User: The target is a helix-turn-helix transcriptional regulator from Alkalicoccobacillus: MYQITEPETPFAQFLSQHEITQQRMANMCGVSRETVRRLCKEDREPSVRSARRIIITLQDMDYKVDFDTFWDL

The starting binder is a nanobody: QVQLQESGGGLVQAGGSLRLSCAASGSLSGSSAMTWYRQAPGKQREWVATMYNNGTINYASSVEGRFTLSRDNAKNTVYLQMNSLKPEDTAVYYCNLGKRISSYWGQGTQVTVSS

Where does it sit on the target?

Expert: With each chain numbered sequentially, not by an antibody scheme, CDR1 meets the target's loop at Phe70 to Asp72, and CDR2 lies against target Lys64 and Asp68 to Phe70. The framework and CDR2 reach target Gln17, in a helix. CDR3 contacts target Gln13 and the loop residues Pro7, Glu8, Glu42 and Asp43. All structures and effects here are model predictions, untested by experiment.

User: In the first round, does Arg100Asn disrupt the binder's association with the target?

Expert: No, association is predicted to improve. In CDR3, Arg100 forms a salt bridge with target Asp43, whereas Asn100 only rests against it. Elsewhere, binder Glu64 gains a salt bridge to target Lys64, and binder Ser31 loses its hydrogen bonds to target Asp72. These exchanges do not clearly explain the gain. The variant becomes the parent sequence, on which further mutations are made and judged.

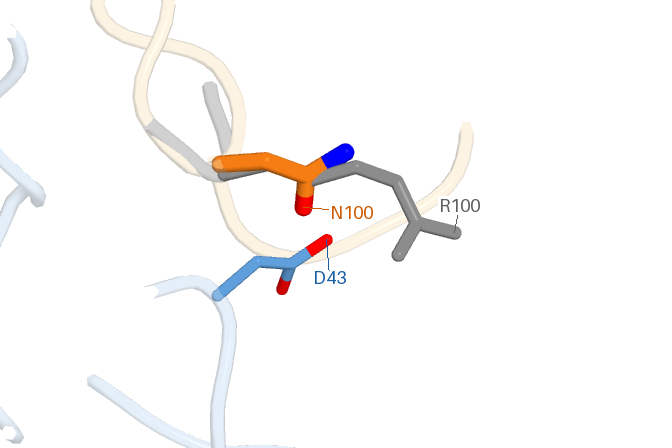
Arg100Asn beside target Asp43, with the old side chain gray, the new one orange and the target blue. These views use one predicted model apiece and draw its polar contacts as dashes; the text goes by what most predictions agree on, which may be fewer bonds.

User: Suppose Tyr52His/Asn54Gly/Ile57Tyr is introduced. What happens to binding?

Expert: It is expected to weaken greatly. In the parent's CDR2, Tyr52 lies against target Thr69 and Phe70, Asn54 hydrogen-bonds to target Asp68 and Thr69, and Ile57 grazes target Lys64. The variant cannot be placed reliably on the target, and no single mutation can be blamed.

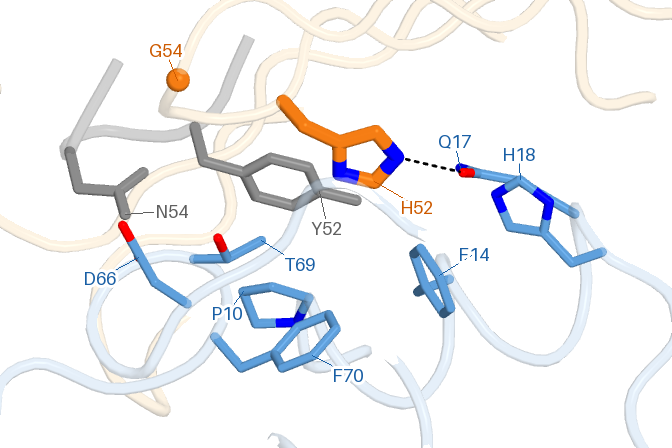
Tyr52His and Asn54Gly, with target residues including Thr69 and Phe70.

User: Is Thr56Ala a gain-of-affinity mutation?

Expert: No, predicted affinity falls sharply. Thr56 in CDR2 leans on target Lys64 and hydrogen-bonds to target Thr69, while alanine hardly reaches either. Binder Asn58 and Glu64 also lose their bonds to Lys64, suggesting that position 56 supports the surrounding patch.

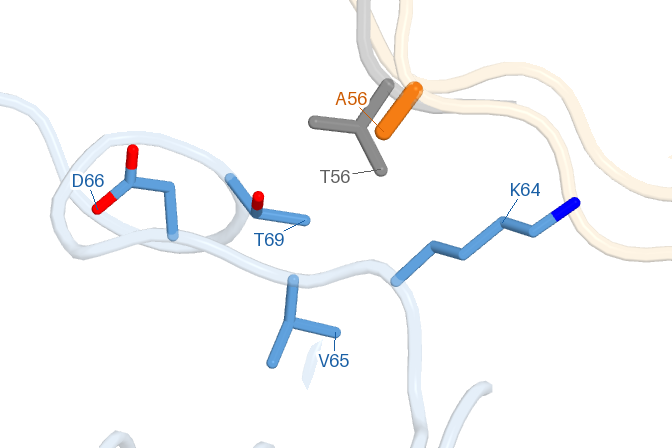
Thr56Ala with target Lys64, Val65, Asp66 and Thr69.

User: After Ile101Thr, does the binder attach better than before?

Expert: No, it is predicted to attach about as before, so the parent sequence stays. Threonine gives up this CDR3 position's contact with target Pro7 but still meets Glu42 and Asp43. The hydrogen bond to target Glu8, made between backbones, also survives, which may explain the tolerance.

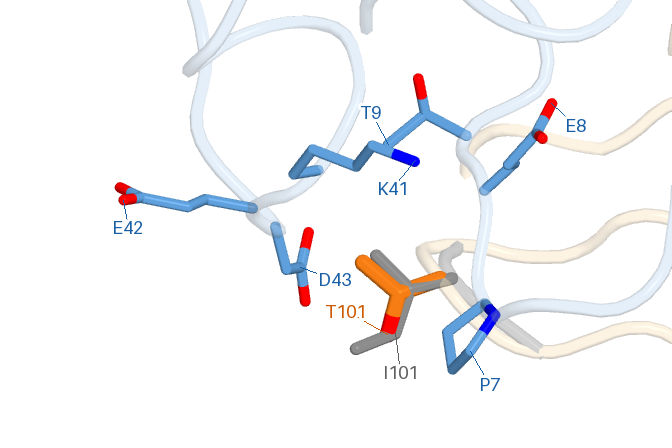
Ile101Thr near target Pro7, Glu8, Glu42 and Asp43.

User: Characterise the binding outcome of Ala33Thr/Thr35His/Tyr52Leu.

Expert: Predicted binding is severely impaired. In the parent's CDR1, Ala33 sits against target Pro10 and Thr35 brushes target Gln13 and Gln17, while Tyr52 in CDR2 covers target Thr69 and Phe70. Crowding in CDR1 or loss of the aromatic ring could matter, but the variant gives no dependable bound structure to check.

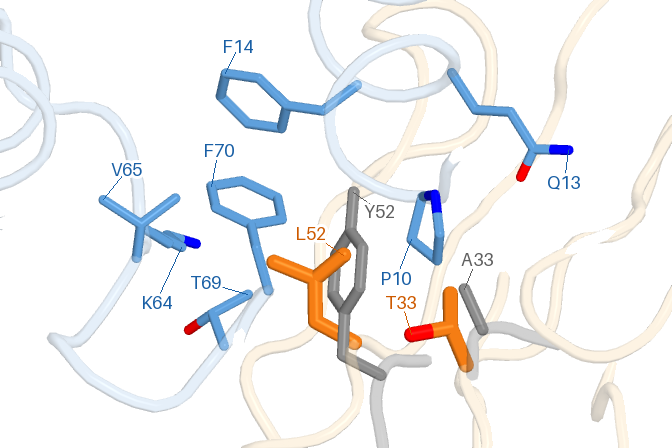
Tyr52Leu and Ala33Thr laid onto the parent's pose, near target Pro10, Gln13, Thr69 and Phe70.

User: What consequence does Ala33Phe/Thr56Asp/Asn58Glu have for binding?

Expert: Modelled binding becomes much weaker. The mutations replace the small CDR1 residue against target Pro10 and the CDR2 residues that hydrogen-bond to target Thr69 and the Lys64 backbone. The new arrangement is uncertain, and the effects of added bulk and added negative charge cannot be separated.

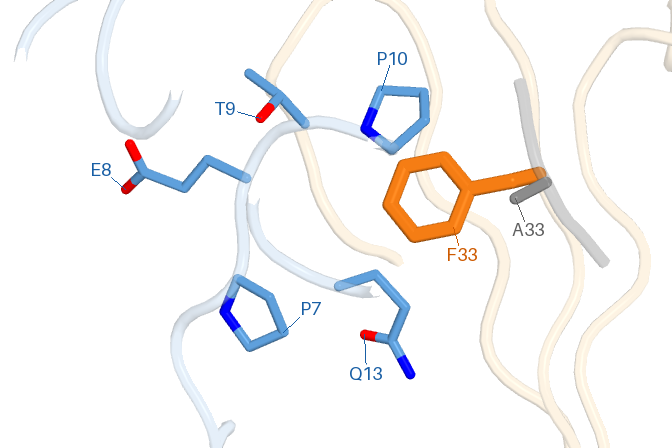
Ala33Phe with target Pro7 to Pro10 and Gln13.

User: Does Thr50Glu disrupt association?

Expert: Yes, the prediction is a severe disruption. Thr50 in CDR2 hydrogen-bonds to Gln17 on the target's helix. A longer, charged glutamate may not fit where that short hydroxyl side chain does, though its own contacts cannot be established.

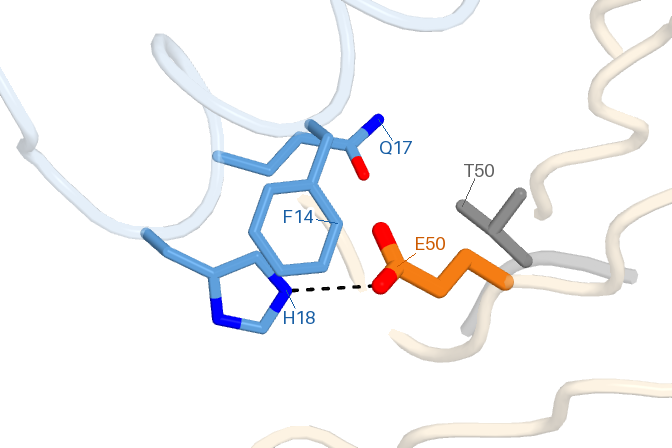
Thr50Glu with target Phe14, Gln17 and His18.

User: Suppose the binder carries Ser31Asp. How does binding change?

Expert: It is predicted to weaken drastically, with no well-defined complex. The parent's Ser31, in CDR1, hydrogen-bonds to the backbone of target Phe70. Aspartate lacks serine's donor hydroxyl and would bring negative charge near target Asp72, and either could account for the loss.

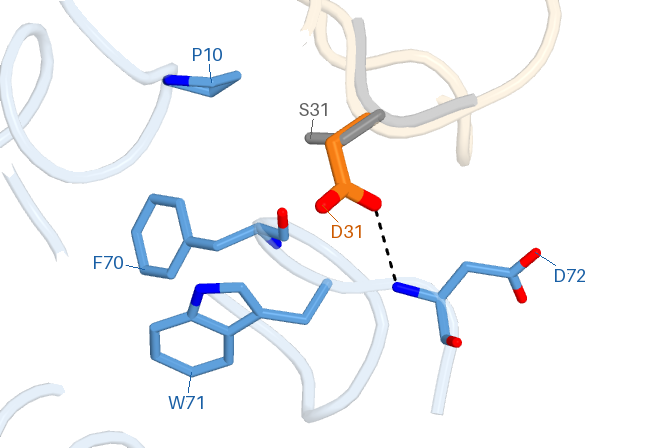
Ser31Asp with target Pro10, Phe70, Trp71 and Asp72.

User: Does Asn58Ser bring a gain in affinity?

Expert: No, it greatly reduces computed affinity. Asn58 in CDR2 hydrogen-bonds to the backbone of target Lys64, whereas the shorter serine only skims target Phe14 and His18. Binder Thr56 and Glu64 lose their hold on Lys64 too. Binder Tyr52 gains contact with target Pro10 and Phe14, apparently too little to compensate.

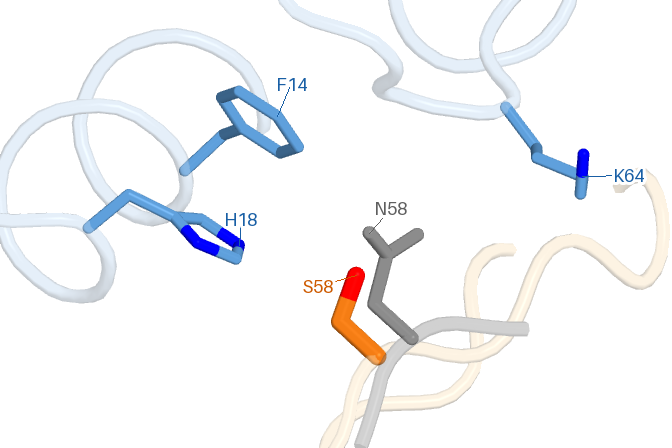
Asn58Ser with target Phe14, His18 and Lys64.

User: With Gly30Ser/Ala33Thr/Ile101Leu, does the binder attach better?

Expert: No, it is expected to attach far less well. In the parent's CDR1, Gly30 makes no lasting contact and Ala33 meets target Pro10, while Ile101 in CDR3 meets target Pro7, Glu42 and Asp43. The variant's placement is unresolved. Enlarging residue 33 is again a suspect, but it is not isolated.

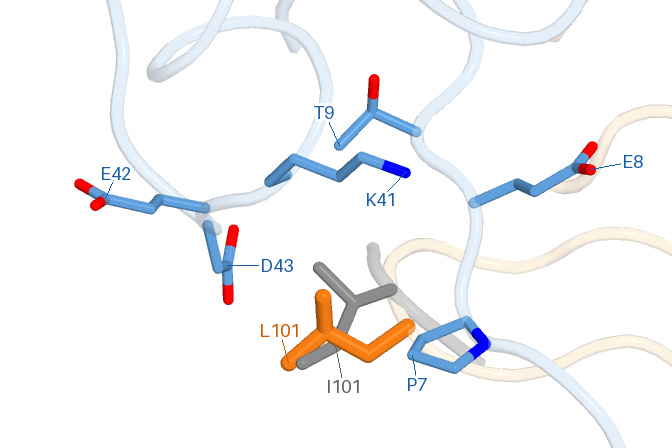
Ile101Leu near target Pro7, Glu8, Glu42 and Asp43.

User: Characterise the effect of Gly98Gln on binding.

Expert: Predicted binding improves. Glycine at this CDR3 position scarcely reaches target Pro10 and Gln13. Glutamine lies along target Thr9, Pro10 and Gln13, hydrogen-bonding to Gln13 and the Glu8 backbone, so it seems to fill a gap lined with polar partners. Binder Asn100 gains a hydrogen bond to target Asp43, while binder Ile101 loses its contact with target Pro7 and its bond to Glu8. This becomes the parent sequence.

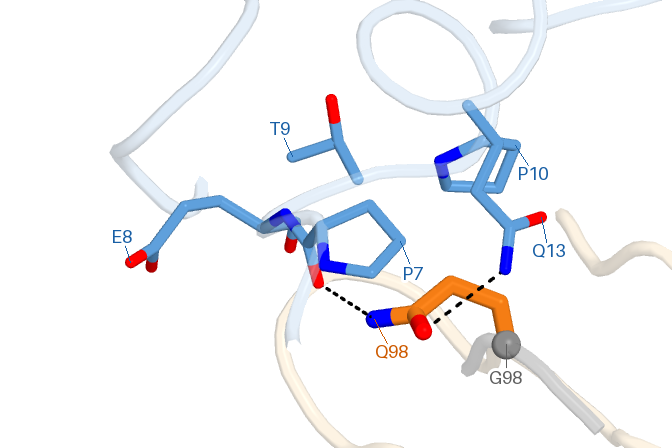
Gly98Gln with target Pro7 to Pro10 and Gln13.

User: What does Leu28Ile/Asn53Gly/Asn100Arg do to binding?

Expert: Binding is predicted to become stronger. Positions 28 in CDR1 and 53 in CDR2 make no persistent target contact before or after. The restored Arg100 replaces a hydrogen bond to target Asp43 with salt bridges to Asp43 and Glu45, and binder Ser31 regains its bonds to target Asp72. Positive charge suits that acidic loop, but asparagine is favored in the first round, so arginine's value may depend on context, or the other mutations may supply the gain. All three enter the parent sequence.

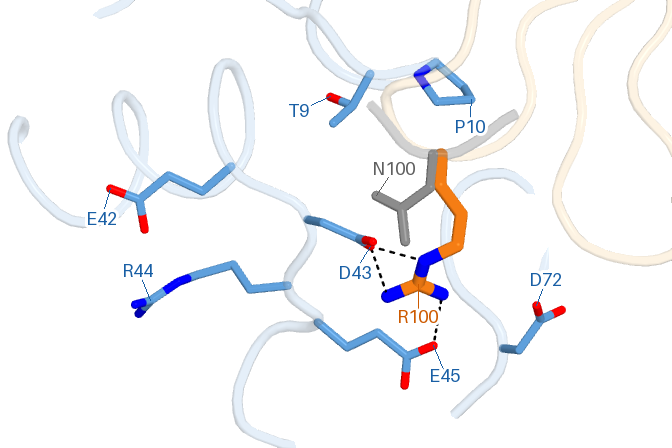
Asn100Arg with target residues including Asp43, Glu45 and Asp72.

User: Does Asn54Ser disrupt association?

Expert: No, modelled association is essentially unaffected. Serine still touches target Asp68 but loses asparagine's hydrogen bonds to Asp68 and Thr69. Those CDR2 bonds may be dispensable, or offset by a new one from binder Asn58 to target His18. The parent sequence keeps Asn54.

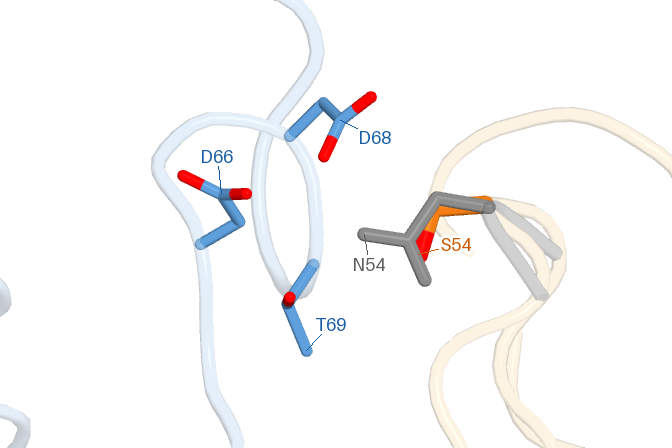
Asn54Ser with target Asp66, Asp68 and Thr69.

User: Suppose Ala33Ser is introduced. What happens to binding?

Expert: It is expected to weaken greatly. In this parent, Ala33 in CDR1 only grazes target Pro10 and Gln13, whereas serine presses on Pro10 and hydrogen-bonds to Gln13. Those added contacts do not explain the loss, though the site may tolerate extra size or polarity poorly.

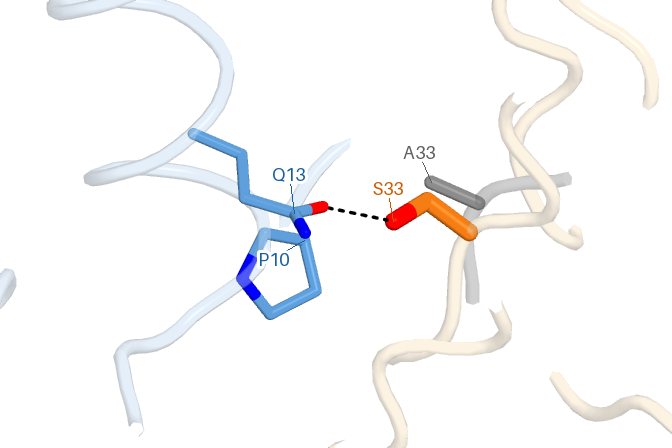
Ala33Ser with target Pro10 and Gln13.

User: Is Tyr52Phe a gain-of-affinity mutation?

Expert: No, predicted affinity drops steeply. The CDR2 ring keeps its contact with target Thr69 and Phe70 and adds Pro10 and Phe14. Binder Arg100 gains a salt bridge to target Asp72, but binder Ser31 loses a hydrogen bond to that residue and its contact with target Trp71. The tyrosine hydroxyl may help seat the binder, although it has no evident hydrogen-bond partner on the target.

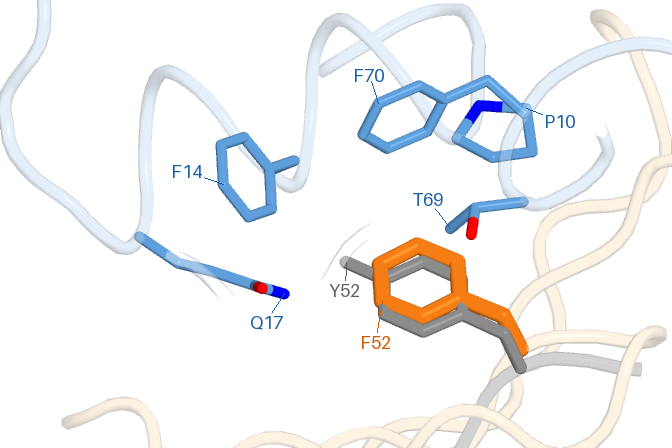
Tyr52Phe near target Pro10, Phe14, Thr69 and Phe70.

User: After Thr56Val, does the binder attach better than before?

Expert: No, predicted attachment is about the same, and Thr56 stays. In this parent's CDR2, threonine rests on target Lys64 without bonding to Thr69, and the similarly shaped valine does likewise. Given the loss with alanine, branched bulk seems to matter more than the hydroxyl.

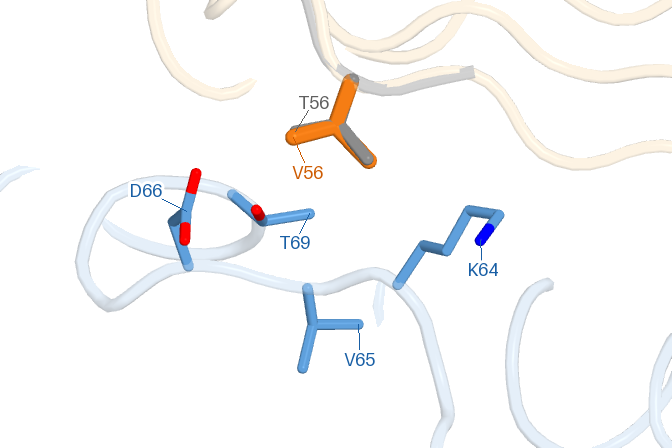
Thr56Val with target Lys64, Val65, Asp66 and Thr69.

User: What consequence does Gln98Leu have for binding?

Expert: Computed binding becomes weaker, so Gln98 stays. Leucine covers the same target residues, Glu8 to Pro10 and Gln13, but its side chain cannot hydrogen-bond, suggesting that glutamine's amide matters in CDR3. Binder Ser31 also loses its hold on target Trp71 and Asp72. New contacts from binder Thr35, Tyr52 and Thr56 to target Gln13, Pro10 and Thr69, respectively, apparently fall short of compensating.

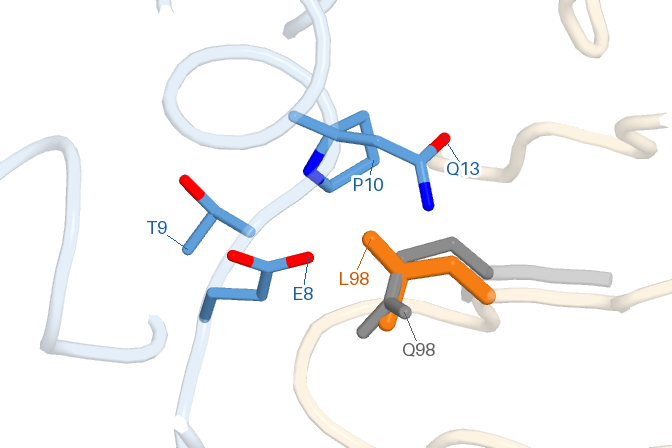
Gln98Leu with target Glu8, Thr9, Pro10 and Gln13.

User: Which design is best overall?

Expert: The one carrying Leu28Ile/Asn53Gly/Gly98Gln, with Arg100 as at the start. It is predicted to bind far better than the starting nanobody, through a well-defined interface.

Its sequence is: QVQLQESGGGLVQAGGSLRLSCAASGSISGSSAMTWYRQAPGKQREWVATMYGNGTINYASSVEGRFTLSRDNAKNTVYLQMNSLKPEDTAVYYCNLQKRISSYWGQGTQVTVSS

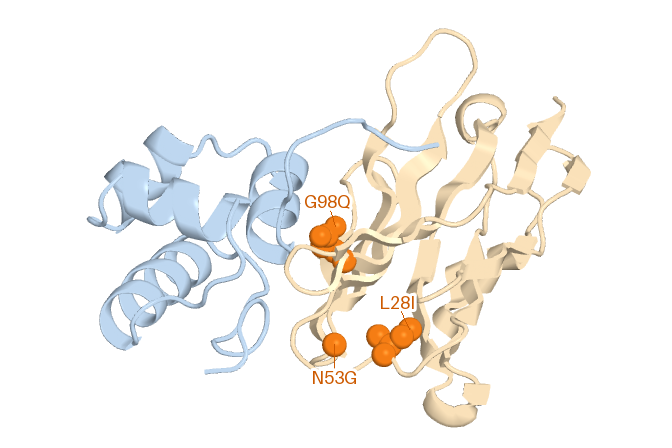
The final complex, with the target pale blue, the binder pale orange and Leu28Ile/Asn53Gly/Gly98Gln marked by orange spheres.

User: What does this target want from a binder?

Expert: The predictions favor glutamine at binder position 98, filling the space by target Pro10 and bonding to Gln13 and the Glu8 backbone. They favor short hydroxyl side chains at binder Ser31, facing target Phe70 to Asp72, and at Thr50, which joins framework Tyr37 and Trp47 around target Gln17. Binder position 52 does best as tyrosine, against target Thr69 and Phe70. Target Lys64 is best served by asparagine at 58 and a branched threonine or valine at 56. Binder Arg100 complements target Asp43 and Glu45, though its advantage is not isolated, while 54 tolerates serine and 101 threonine.

They disfavor acidic residues at binder positions 31 and 50, shorter side chains at 56 and 58, removing the polar groups of Tyr52 or Gln98, and replacing Ala33, even with a serine that adds contacts.